# A minibinder for a bacterial Aha1-like protein

The target is a bacterial protein annotated as an Activator of Hsp90 ATPase homologue 1/2-like C-terminal domain-containing protein. The site of interest spans several β-strands and an adjoining loop, with a mixture of aromatic, aliphatic and charged side chains.

Target sequence: MSKSEKTLEFKFERTIPALPSDVFDGWLNPKIPGNPWHMADKLLLDPKVDGMFYWTTKDTPHYGLFTEVERPSRIRHTWMSPNTLGRESTVTVTFRKQGDETLMTLVHSNLPEDDKAKSHEKGWNYFLDMFPKQFGSVSSEKK

Starting sequence of the 69-residue minibinder: SKEYLEFIKEIAEFVAEKILKFFREQKAKGEEVDKVEYKAFVRFMKKMPGEDAKEILEEVIKEYEELRQ

All structures here are modeled, and the effects on binding are estimated from them without any experimental test. Each round makes a mutation in the binder and compares the result with the parent sequence, the best design up to that point. A mutation is carried forward only where stated.

## The loop after helix 2

Round 1 makes Pro49→Val in a binder loop. The starting design cannot be placed reliably on the target, so the proline's contacts are unknown. Predicted affinity falls. The variant's placement is also uncertain, leaving no contacts to explain the result.

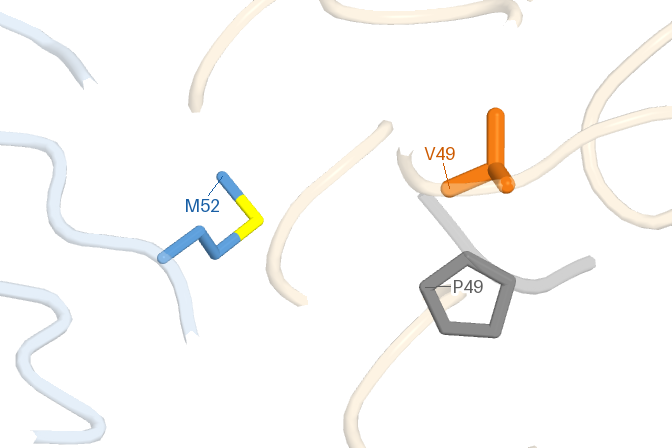
Pro49→Val with target Met52, showing the old side chain in gray, the new one in orange and the target residue in blue. Throughout, dashed lines are the polar contacts of just the one model drawn; the text counts only contacts that most of the models share.

Round 2 changes the neighboring loop residue, Met48→Tyr, again with no known contacts for the old side chain. The variant is inferior by the score. It still lacks a dependable binding geometry, so the cause is unclear.

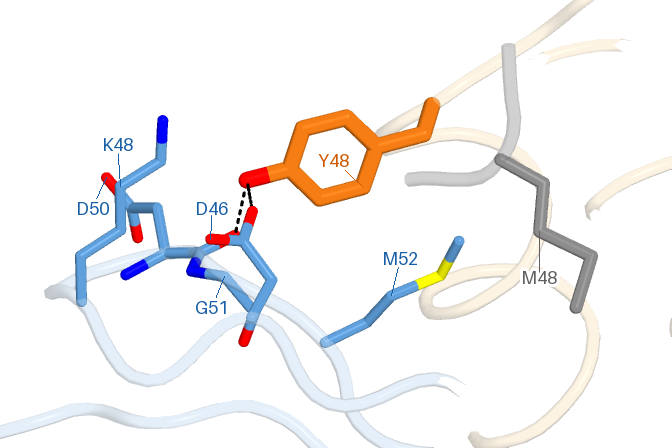
Met48→Tyr with target Asp46, Lys48, Asp50 and Met52.

## The helices and the edges of the site

Round 3 introduces Lys18→Phe in helix 1, where the lysine's partners are likewise unknown. Predicted affinity rises, and this variant becomes the parent sequence. The complex can now be modeled with confidence, with Phe18 against target Tyr63, Ser81 and Pro82. Tyrosine and proline rings probably suit an aromatic partner better than a flexible, charged one.

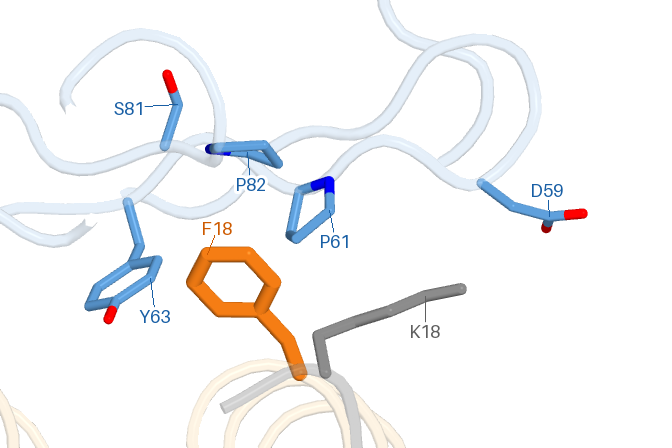
Lys18→Phe with target Pro61, Tyr63, Ser81 and Pro82.

In round 4, Met48→Trp replaces a methionine that now rests on target Met52. Predicted affinity decreases sharply, and the binder's placement becomes uncertain again. Together with the tyrosine result, this suggests that the position accommodates a flexible chain more easily than a bulky ring.

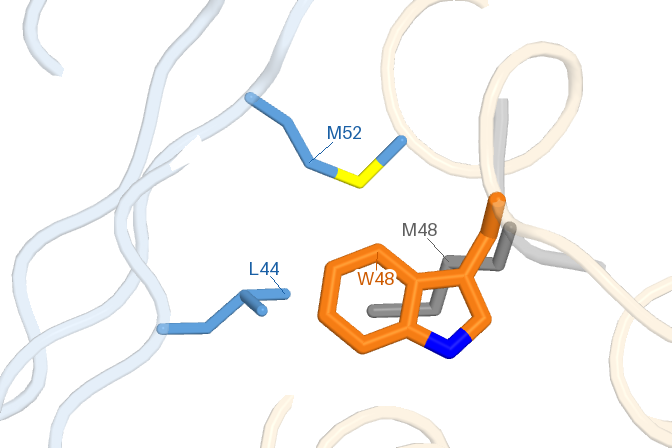
Met48→Trp with target Leu44 and Met52.

Round 5 tests Arg43→Lys in helix 2, where the arginine forms a salt bridge with target Glu88. The mutation is predicted to be harmless, with no clear gain. The lysine lies against target Leu65 instead, so the salt bridge may be dispensable or offset by the new contact.

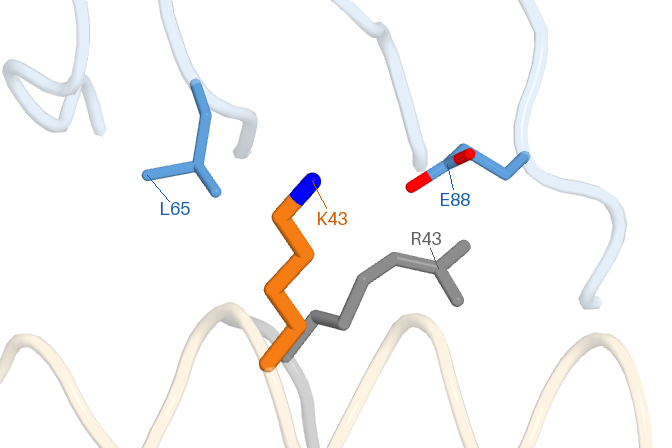
Arg43→Lys with target Leu65 and Glu88.

Round 6 makes Phe14→Glu in helix 1, replacing a ring that contacts target Asp59 and Pro61. Predicted affinity increases greatly, and the mutation joins the parent sequence. Glu14 forms a salt bridge with target Lys42 and both touches and hydrogen-bonds to target Tyr54. A carboxylate can pair with an amine and a hydroxyl in ways a phenyl ring cannot, which may explain the gain.

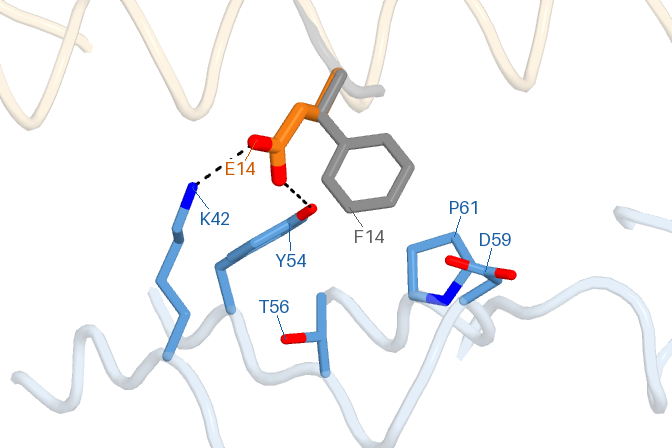
Phe14→Glu with target Lys42, Tyr54, Asp59 and Pro61.

## The hydrophobic face of the strands

Round 7 brings Phe44→Ser to helix 2, where the phenylalanine covers target Met52, Tyr63, Gly64 and Leu65. The change is expected to reduce affinity. Serine reaches only Tyr63 and Leu65 of that patch, while binder Phe7 loses target Leu44 and binder Lys47 loses target Met52. A small polar group probably leaves this nonpolar surface poorly covered.

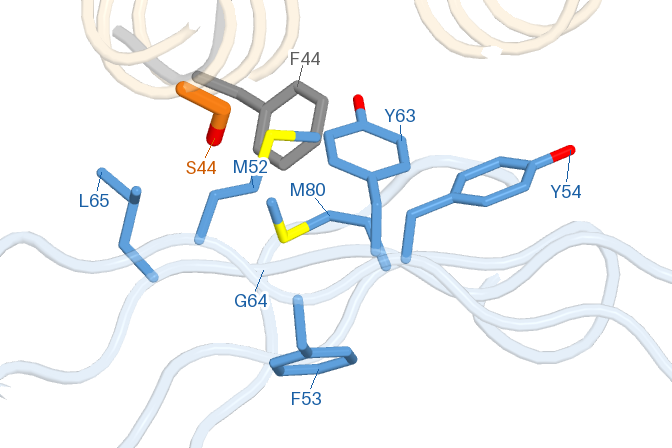
Phe44→Ser with target Met52, Tyr63, Gly64 and Leu65.

In round 8, Phe41→Tyr adds a hydroxyl to a helix 2 ring that only grazes target Tyr63. Predicted affinity is essentially unchanged. The tyrosine makes the same marginal contact, consistent with a position that contributes little to the interface directly.

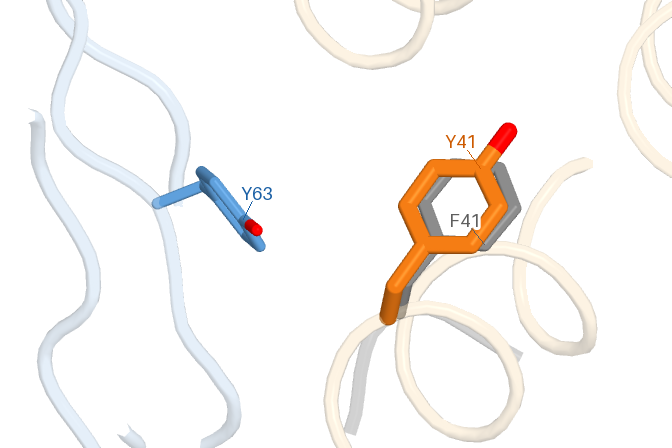
Phe41→Tyr with target Tyr63.

Round 9 tries Val15→Ile in helix 1, where the valine sits against target Tyr54 and Tyr63. Predicted affinity decreases. Isoleucine keeps both partners, but packing is lost between binder Glu14 and target Tyr54, and between binder Glu37 and target Arg87. The extra carbon may nudge the binder out of a snug fit.

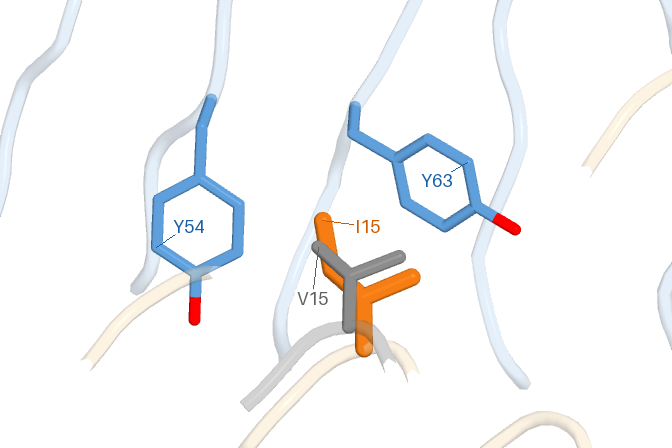
Val15→Ile with target Tyr54 and Tyr63.

Round 10 moves one helical turn back for Ile11→Ser, replacing a side chain that touches target Leu44 and Tyr54. The variant is far inferior by the score. Serine retains only Tyr54, and binder Lys47 loses its packing and salt bridge with target Asp50, although binder Ala40 gains target Met80. Putting a hydroxyl in a nonpolar setting is a likely cost.

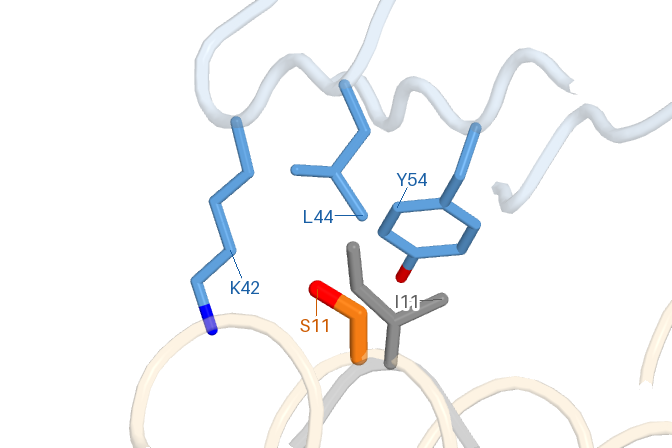
Ile11→Ser with target Lys42, Leu44 and Tyr54.

Round 11, Phe44→Gln, revisits the ring lying over target Met52, Tyr63, Gly64 and Leu65. Predicted affinity falls steeply. Glutamine keeps all but Met52, which binder Lys47 also loses, while binder Glu37 gains a hydrogen bond to the backbone of target Glu88. Both polar replacements point to a need for hydrophobic bulk, though the contacts do not explain why glutamine fares worse than serine.

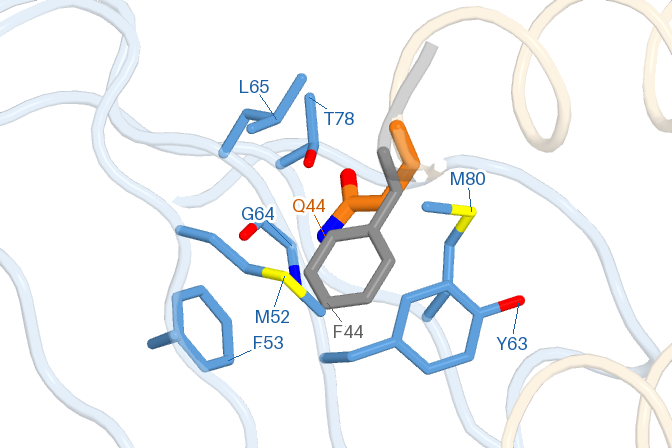
Phe44→Gln with target Met52, Tyr63, Gly64 and Leu65.

In round 12, Ile11→Tyr puts a ring where the isoleucine meets target Leu44 and Tyr54. This is predicted to be very harmful. The binder no longer has a well-defined position on the target, perhaps because tyrosine is too large for the space.

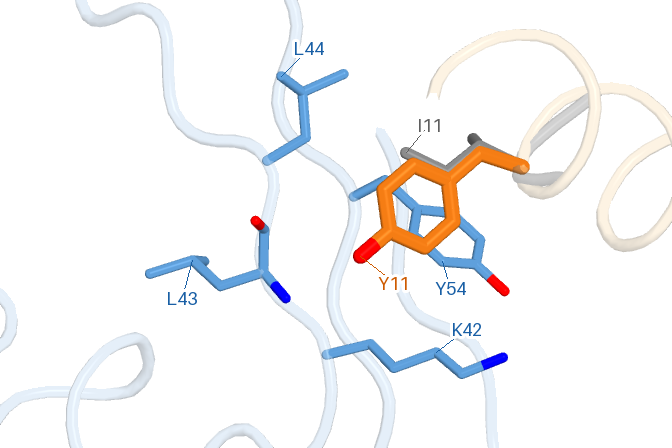
Ile11→Tyr with target Lys42, Leu43, Leu44 and Tyr54.

Round 13 makes Ile11→Val at the same contact with target Leu44 and Tyr54. Predicted affinity holds about steady. Like serine, valine touches only Tyr54, so losing Leu44 cannot by itself explain the serine result. The position appears to favor a branched, nonpolar side chain of modest size.

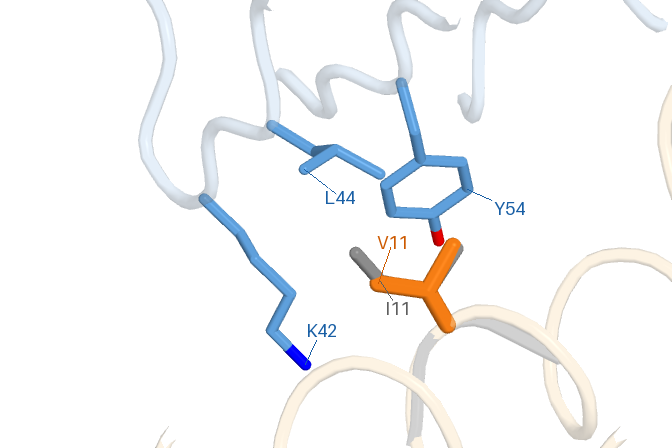
Ile11→Val with target Lys42, Leu44 and Tyr54.

## Along helix 1

Round 14 tests Glu14→Tyr, replacing the carboxylate that engages target Lys42 and Tyr54. The mutation is expected to reduce affinity substantially. Tyrosine merely brushes target Tyr54 and Asp59, and binder Phe18 loses contact with target Pro61. Both aromatic residues tried here trail glutamate, suggesting that these polar surroundings suit an acid better than a ring.

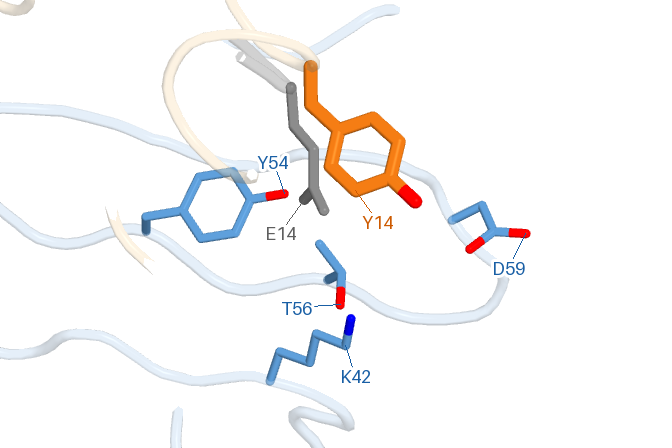
Glu14→Tyr with target Lys42, Tyr54 and Asp59.

In round 15, Val15→Met lengthens the side chain facing target Tyr54 and Tyr63. Predicted affinity decreases markedly. Methionine keeps both contacts, but binder Phe18 parts from target Tyr63 and Ser81. Binder Glu14 shifts its packing from target Tyr54 to Lys42, and binder Phe44 gains target Phe53. As with isoleucine, extra volume seems to disturb the neighboring contacts.

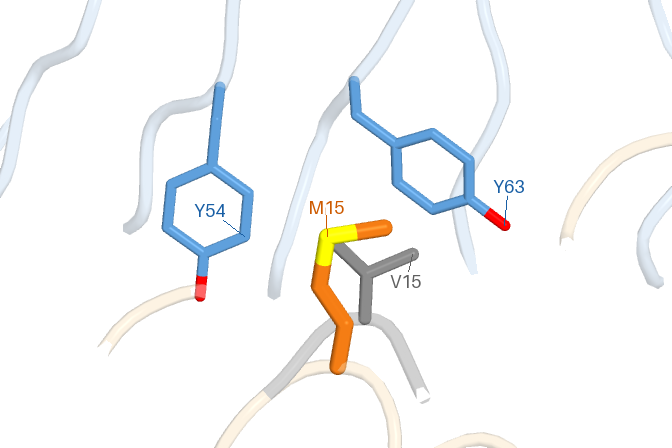
Val15→Met with target Tyr54 and Tyr63.

Round 16 introduces Phe22→Arg where the phenylalanine leans on Leu85 in the target's loop. Predicted affinity rises strongly, and the parent sequence takes up the mutation. Arginine preserves the Leu85 contact and adds a hydrogen bond to that residue's backbone. Target Arg87 also gains a salt bridge with binder Asp34 and a contact with binder Val36. Arginine's nonpolar stem and hydrogen-bonding tip may together help seat the binder against this loop.

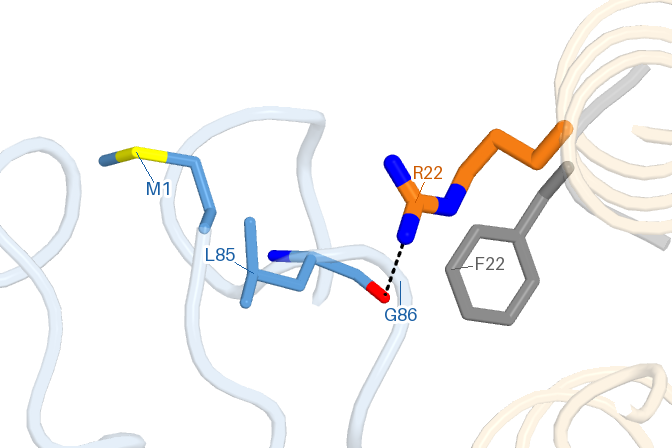
Phe22→Arg with target Met1, Leu85 and Gly86.

Round 17 makes Glu10→Tyr, replacing a salt-bridge partner of target Lys42. By the score, the variant is about level with the parent sequence. Tyr10 lies against Lys42, while binder Glu14 loses both its salt bridge to that lysine and its interactions with target Tyr54. The new packing may compensate, or part of Glu14's advantage may come simply from having no ring at position 14.

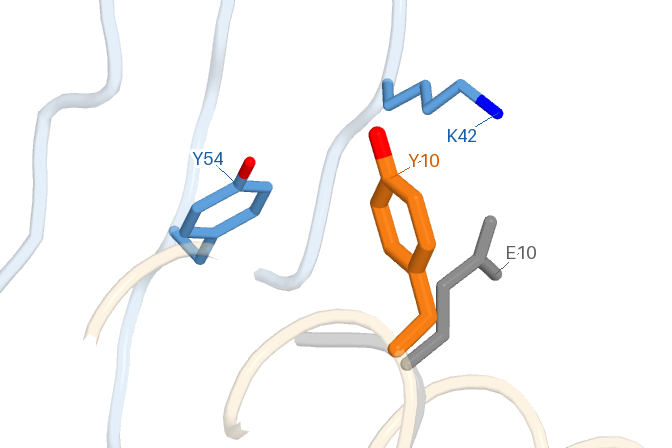
Glu10→Tyr with target Lys42 and Tyr54.

## The whole interface

The best design overall carries Phe14→Glu/Lys18→Phe/Phe22→Arg. It is far superior to the starting design by the score, and its interface is modeled with confidence.

Final sequence: SKEYLEFIKEIAEEVAEFILKRFREQKAKGEEVDKVEYKAFVRFMKKMPGEDAKEILEEVIKEYEELRQ

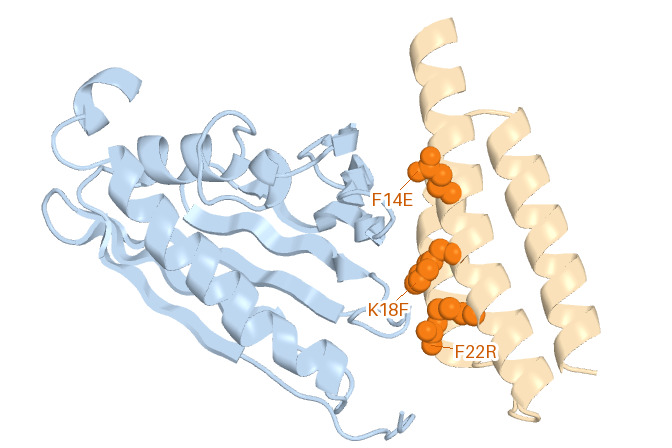
The final complex, with the target in pale blue, the binder in pale orange and the side chains that differ from the start as orange spheres.

Against this target, the predictions favor a closely fitted hydrophobic center. On the binder, that means isoleucine or valine at position 11 and valine at 15, both against target Tyr54. It also means phenylalanine at 18, beside target Tyr63 and Pro82, and at 44, over target Met52 and Leu65.

Around that center, they favor polar side chains with specific partners: glutamate at binder position 14 for target Lys42 and Tyr54, and arginine at 22 for the backbone of target Leu85. Binder positions 10, 41 and 43 each tolerate the one substitution tried. The changes predicted to be harmful, and so best avoided, are polar residues at 11 or 44, larger side chains at 15, aromatic rings at 11, 14 or 48, and, on less certain structural evidence, valine in place of Pro49.